Shaping an antibody Fv against a polymerase nucleotidyl transferase domain

The binder covers a largely helical surface of a polymerase nucleotidyl transferase domain-containing protein from Alphaproteobacteria, where leucines and isoleucines lie among arginines and acidic residues. The sequence shown may be just one domain of the protein. All structures and outcomes here come from prediction, and none from an assay.

Target sequence: MAETATSDLLEKVLDTLRRSQSDLRREGIVHAAVFGSVARRQERPDSDIDLLVDVDQQASTIDLLDIIRLERLLSRELGRPVELTVRDRLKPAFRAGVEREAVRAY

Starting antibody Fv: VH: QVQLVQSGAEVKKPGASVKVSCKASGYTFTSSRIHWVRQAPGQGLEWMGTINPYLDIINYAQKFQGRVSMTRDTSTSTVYMELSSLRYEDTAVYYCARSSLFYDYRTRRYLMIDMDYWGQGTLVTVSS VL: QSVLTQPASVSGSPGQSITISCTGTSSDVGISRFVSWYQQHPGKAPKLMIYEDSNRPSGVSSRFSGSKSGNTASLTISGLQAEDEADYYCFSWGLNGRNVFGGGTKLTVL

Numbering is sequential along each chain, and does not follow an antibody scheme. Each trial is compared with the reference, the best design so far, which is initially the starting Fv.

Trial 1 puts arginine in place of light-chain Gly30, in CDR-L1. The ranking is essentially unchanged, and the reference stays. Glycine has no steady contact, and arginine only grazes target Asp23, forming no salt bridge. Light-chain Ser26 meanwhile loses its hydrogen bond to that aspartate.

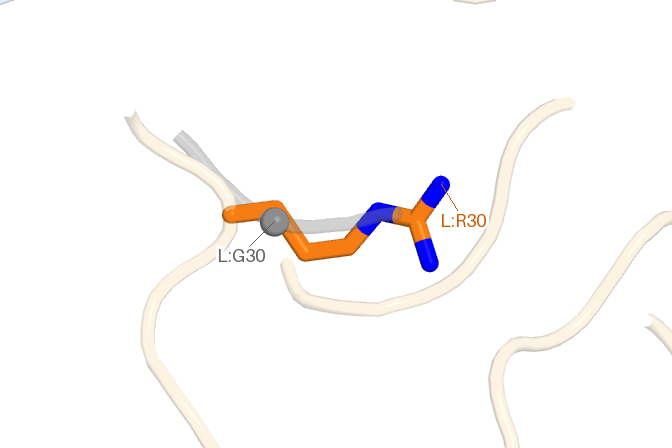
Arginine in place of light-chain Gly30, with old side chains gray, new ones orange and target residues blue in the close-ups, though none is near enough to draw here. In every panel, a dashed line is a polar contact in that particular model; the description keeps to bonds found in a majority of the models.

Trial 2 combines tyrosine in place of heavy-chain Arg33, glycine in place of heavy-chain Arg109 and isoleucine in place of light-chain Ser27. The set is predicted to be tolerated, but is not adopted. Tyrosine keeps the packing on target Leu65 while giving up salt bridges to Asp63 and Asp66, and glycine gives up one to Asp48. Isoleucine extends serine's packing on target Arg26 to Asp23. Either that compensates, or the lost bridges contribute little.

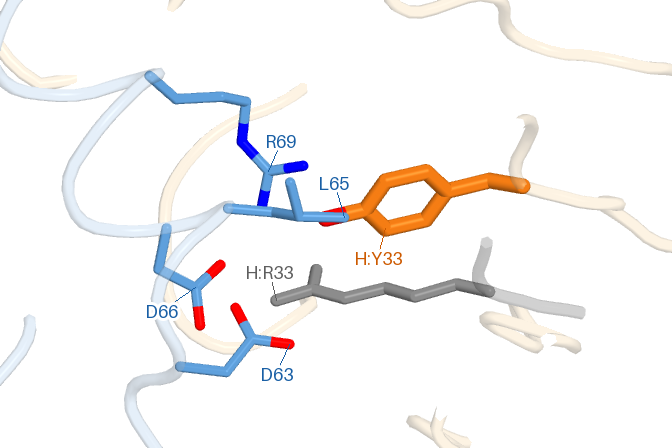
Tyrosine in place of heavy-chain Arg33, beside target Asp63, Leu65, Asp66 and Arg69.

Trial 3 places phenylalanine at light-chain Arg33 and histidine at light-chain Leu95. This design ranks worse and is dropped. In the reference, the arginine pairs with target Glu27, while the leucine, in CDR-L3, bonds to Glu27 through its backbone and packs against Glu27, Ile29, Asp66 and Leu70. The variant has no reliable pose, so the lost charge and the more polar ring are only suspects.

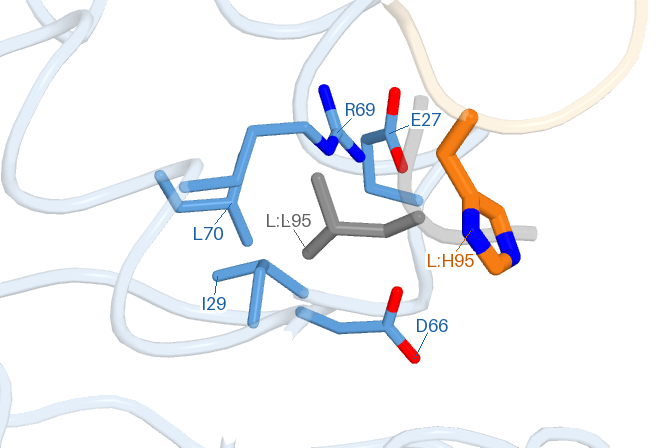
Histidine in place of light-chain Leu95, near target Glu27, Ile29, Asp66, Arg69 and Leu70.

Trial 4 has methionine in place of light-chain Ile31. It comes out level, leaving the reference as it is. Isoleucine rests on target Ser20 and Glu77; the longer, flexible methionine keeps Glu77 and trades Ser20 for Leu24 and Leu74. Reaching these hydrophobic neighbors brings no evident benefit.

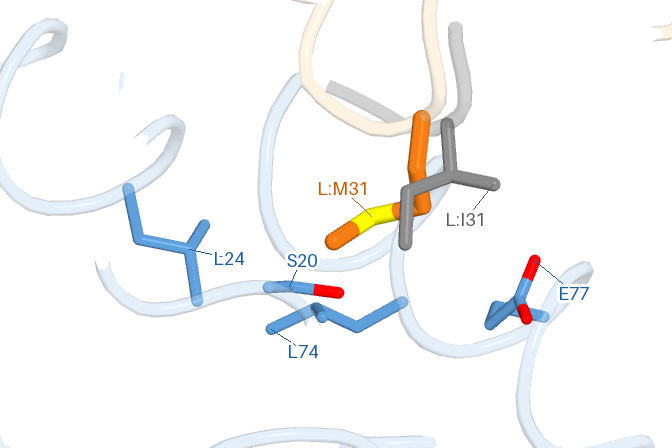
Methionine in place of light-chain Ile31, with target Ser20, Leu24, Leu74 and Glu77.

Trial 5 brings together glutamate in place of heavy-chain Ser99, arginine in place of light-chain Gly30 and phenylalanine in place of light-chain Trp93. It comes out ahead in the prediction and becomes the reference. Where serine had no steady contact, the CDR-H3 glutamate forms a salt bridge with target Arg69. Phenylalanine packs on Arg69 as tryptophan did, and the new arginine holds no lasting contact. The added charge pair is a plausible cause, especially as heavy-chain Arg33 now lies close to the like-charged Arg69, but no trial isolates it.

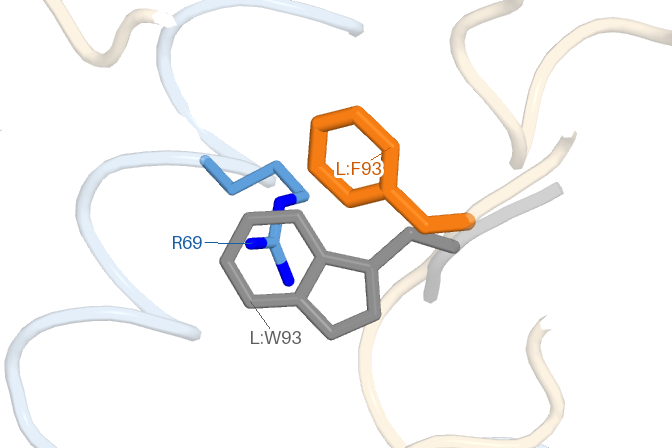
Phenylalanine in place of light-chain Trp93, next to target Arg69.

Trial 6 uses glycine in place of heavy-chain Arg33, phenylalanine in place of light-chain Ser26 and isoleucine in place of light-chain Phe34. The ranking holds steady, so none is kept. Glycine abandons the bridges to target Asp63 and Asp66 and the packing on Leu65, which heavy-chain Leu55 and Ile57 now touch. The new phenylalanine gains a backbone hydrogen bond to target Arg26, while the smaller isoleucine retains target Leu73 but loses Arg72. Again, heavy-chain Arg33 appears replaceable, at least alongside other edits.

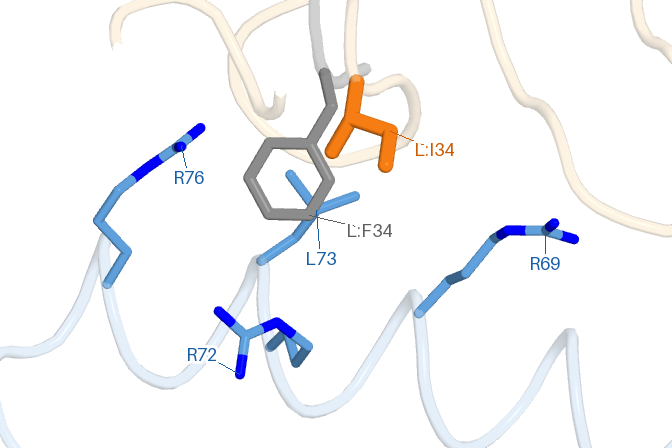
Isoleucine in place of light-chain Phe34, facing target Arg69, Arg72, Leu73 and Arg76.

Trial 7 introduces tyrosine in place of heavy-chain Asn52, aspartate in place of heavy-chain Ile57 and lysine in place of light-chain Ser27. The variant ranks far worse and is discarded. The original CDR-H2 residues provide a hydrogen bond to target Asp63 and packing on Thr61, respectively; the serine has no steady contact in this reference. No trustworthy pose emerges. A bulky ring and a negative charge may suit this acidic stretch poorly, though the three edits cannot be separated.

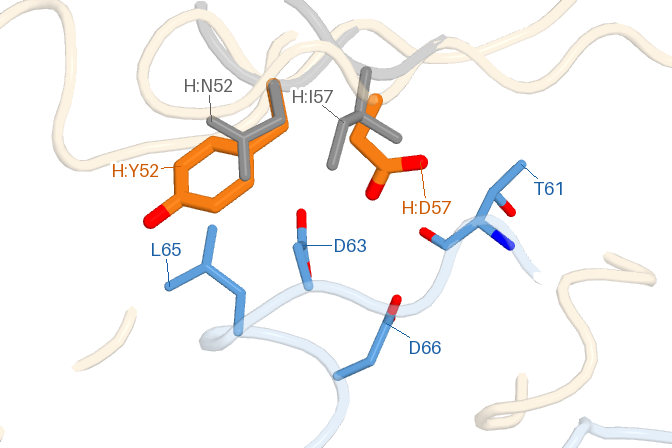
Tyrosine and aspartate in place of heavy-chain Asn52 and Ile57, laid onto the reference pose near target Thr61, Asp63, Leu65 and Asp66.

Trial 8 tests aspartate in place of light-chain Leu95. The edit is predicted to be damaging, and leucine stays. In the reference, leucine packs on target Glu27 and Leu70, and the variant cannot be placed with confidence. Aspartate probably sacrifices nonpolar packing while bringing a negative charge toward target Glu27 and Asp66.

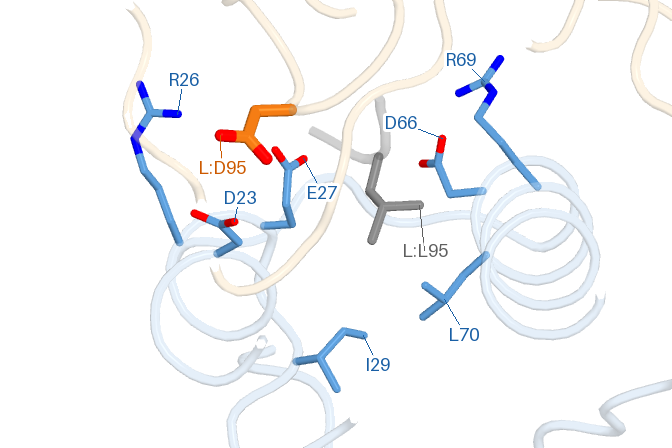
Aspartate in place of light-chain Leu95, overlaid on the reference pose among target residues including Glu27, Ile29, Asp66 and Leu70.

Trial 9 puts tryptophan in place of heavy-chain Leu111, in CDR-H3. The prediction rates it about the same, and it is not carried forward. Both side chains pack on target Arg72, and light-chain Glu52 regains packing there too. The large ring is accommodated without a clear gain.

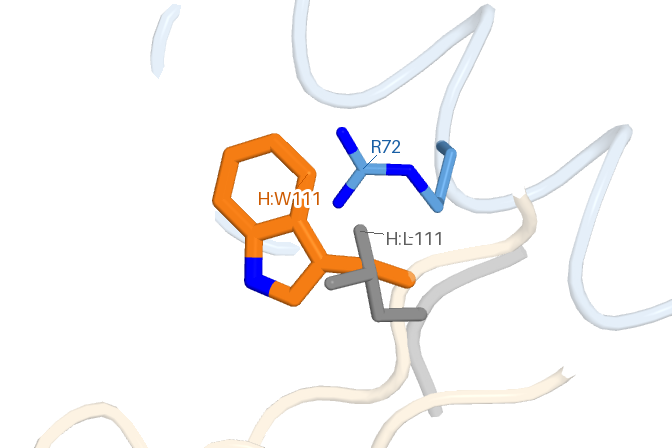
Tryptophan in place of heavy-chain Leu111, beside target Arg72.

Trial 10 sets tyrosine in place of Arg33 in both chains, with arginine in place of heavy-chain Asn59. It comes out behind, and the reference stands. The heavy-chain tyrosine packs on target Leu65 and bonds to its backbone. The new arginine takes over the bridges to target Asp63 and Asp66 and bonds to the backbone of Thr61, which asparagine only brushed. The light-chain tyrosine loses the bridge to target Glu27 and scarcely reaches Leu73. Since the heavy-chain tyrosine was tolerated in trial 2, suspicion falls on that lost bridge, although heavy-chain Asn52 and Ile57 also lose their contacts.

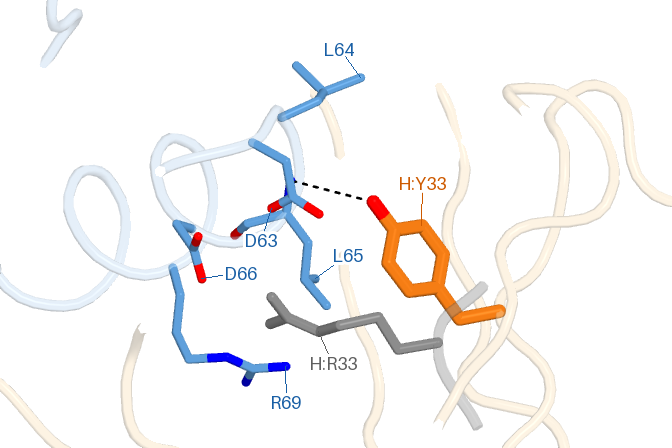
Tyrosine in place of heavy-chain Arg33, with target Asp63, Leu64, Leu65, Asp66 and Arg69.

Trial 11 pairs glycine in place of heavy-chain Asn59 with aspartate in place of light-chain Ser32. The ranking barely moves, and neither is retained. Glycine forfeits a faint contact with target Thr61. Serine only skimmed target Asp23 and Leu73, and aspartate now sits near the like charge of Asp23. Both positions seem peripheral enough to absorb these edits.

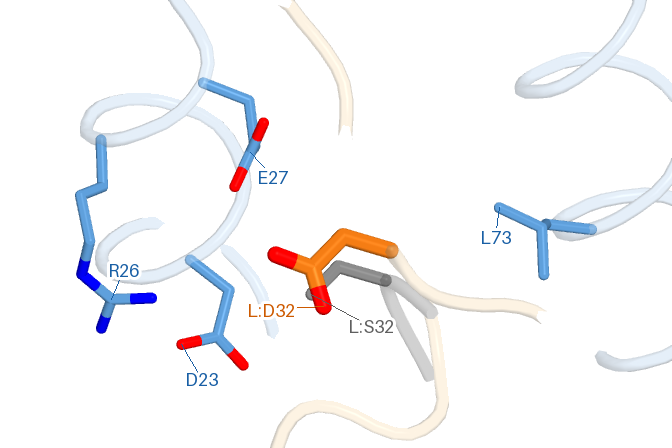
Aspartate in place of light-chain Ser32, near target Asp23, Arg26, Glu27 and Leu73.

Trial 12 has phenylalanine in place of heavy-chain Leu111. This edit is predicted to be advantageous, giving a new reference. Like leucine, phenylalanine packs on target Arg72. Elsewhere, heavy-chain Arg109 gains a bridge to target Glu83, and light-chain Ser32 and Phe34 pack on target Glu27 and Arg76, respectively. A flat ring can lie well against arginine, but tryptophan brought no gain, so size or shape presumably matters too.

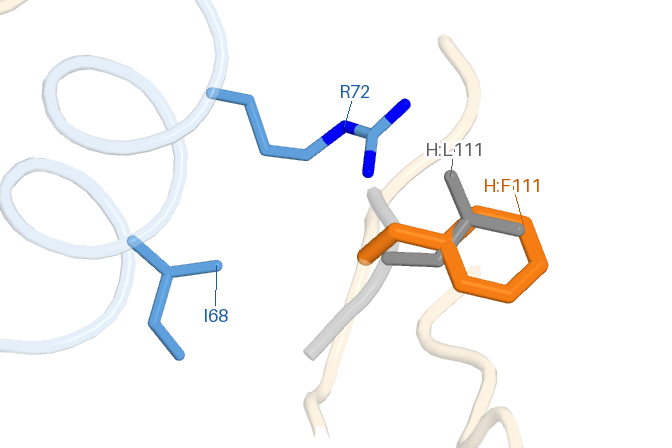
Phenylalanine in place of heavy-chain Leu111, with target Ile68 and Arg72.

Trial 13 combines valine in place of heavy-chain Met112 with leucine in place of light-chain Ile31. The pair ranks far better and becomes the reference. Methionine packed on target Leu65, whereas valine reaches both Leu65 and Ile68. Heavy-chain Glu99 and Leu101 add packing on Leu65 and Ile68, respectively. The light-chain leucine keeps target Glu77 but loses Ser20 and Leu74. Compact valine may let CDR-H3 settle more closely on the hydrophobic patch, though neither edit is tested alone.

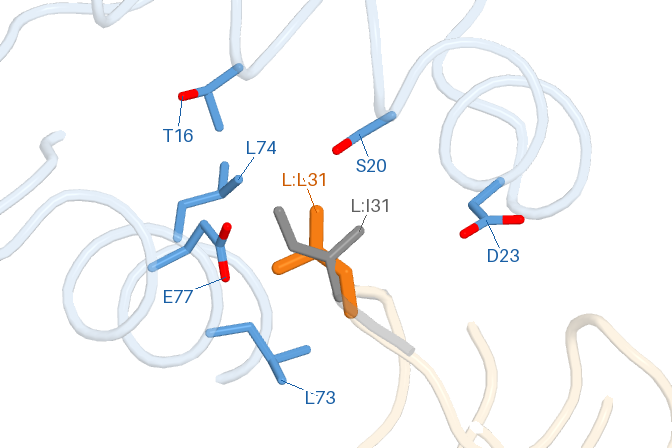
Leucine in place of light-chain Ile31, among target residues including Ser20, Leu74 and Glu77.

Trial 14 puts phenylalanine in place of heavy-chain Leu101, threonine in place of heavy-chain Tyr110 and alanine in place of light-chain Leu95. It falls far behind in the prediction and is set aside. Phenylalanine keeps target Leu65 but loses Leu64 and Ile68, while threonine still touches Ile68. Alanine preserves the backbone bond to target Glu27 but no longer reaches Ile29. Heavy-chain Glu99 and Val112 also lose target Leu65. Thinner hydrophobic packing in both chains is a likely explanation.

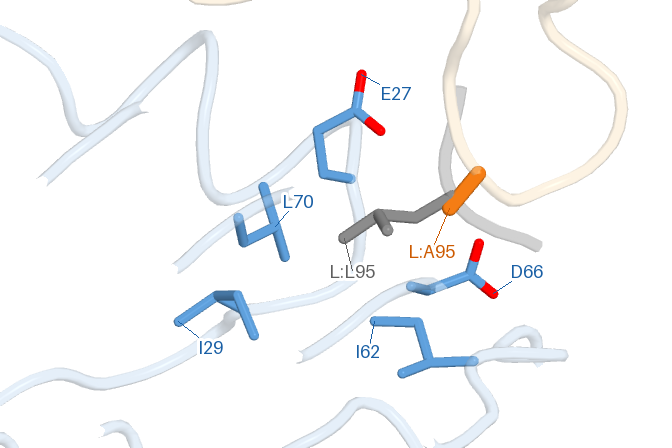
Alanine in place of light-chain Leu95, beside target Glu27, Ile29, Ile62, Asp66 and Leu70.

The best design is that of trial 13, which ranks far better than the start, with moderate confidence in its predicted interface. It carries heavy-chain Glu99, Phe111 and Val112, and light-chain Arg30, Leu31 and Phe93. In this model, light-chain Arg30 does bridge to target Asp23.

Final antibody Fv: VH: QVQLVQSGAEVKKPGASVKVSCKASGYTFTSSRIHWVRQAPGQGLEWMGTINPYLDIINYAQKFQGRVSMTRDTSTSTVYMELSSLRYEDTAVYYCARESLFYDYRTRRYFVIDMDYWGQGTLVTVSS VL: QSVLTQPASVSGSPGQSITISCTGTSSDVRLSRFVSWYQQHPGKAPKLMIYEDSNRPSGVSSRFSGSKSGNTASLTISGLQAEDEADYYCFSFGLNGRNVFGGGTKLTVL

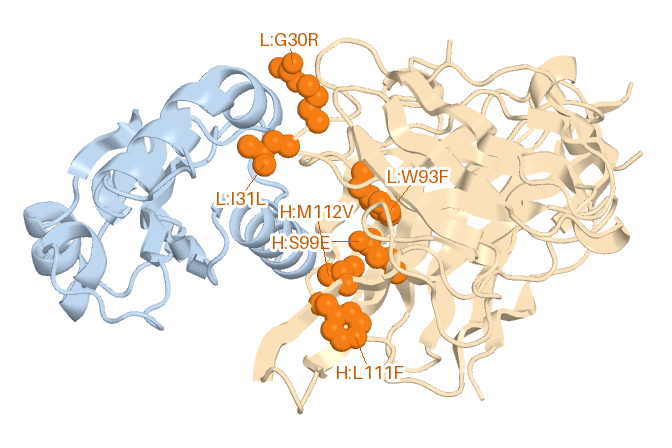
The final complex, with the target pale blue, the binder pale orange and side chains that differ from the start as orange spheres.

The predictions favor aliphatic side chains, such as heavy-chain Leu101 and Val112, over target Leu64, Leu65 and Ile68. They favor acidic partners for target Arg69, supplied by heavy-chain Glu99 and Asp114, and phenylalanine at heavy-chain position 111 against target Arg72. Around target Glu27 and Ile29, they favor light-chain Leu95 and a positive charge at light-chain position 33. The bridges from heavy-chain Arg33 appear more negotiable. The clearest thing to avoid is aspartate at light-chain position 95. Evidence from combined edits also argues against aromatics at light-chain position 33, added bulk and negative charge in CDR-H2 near target Asp63, and edits that thin the hydrophobic packing.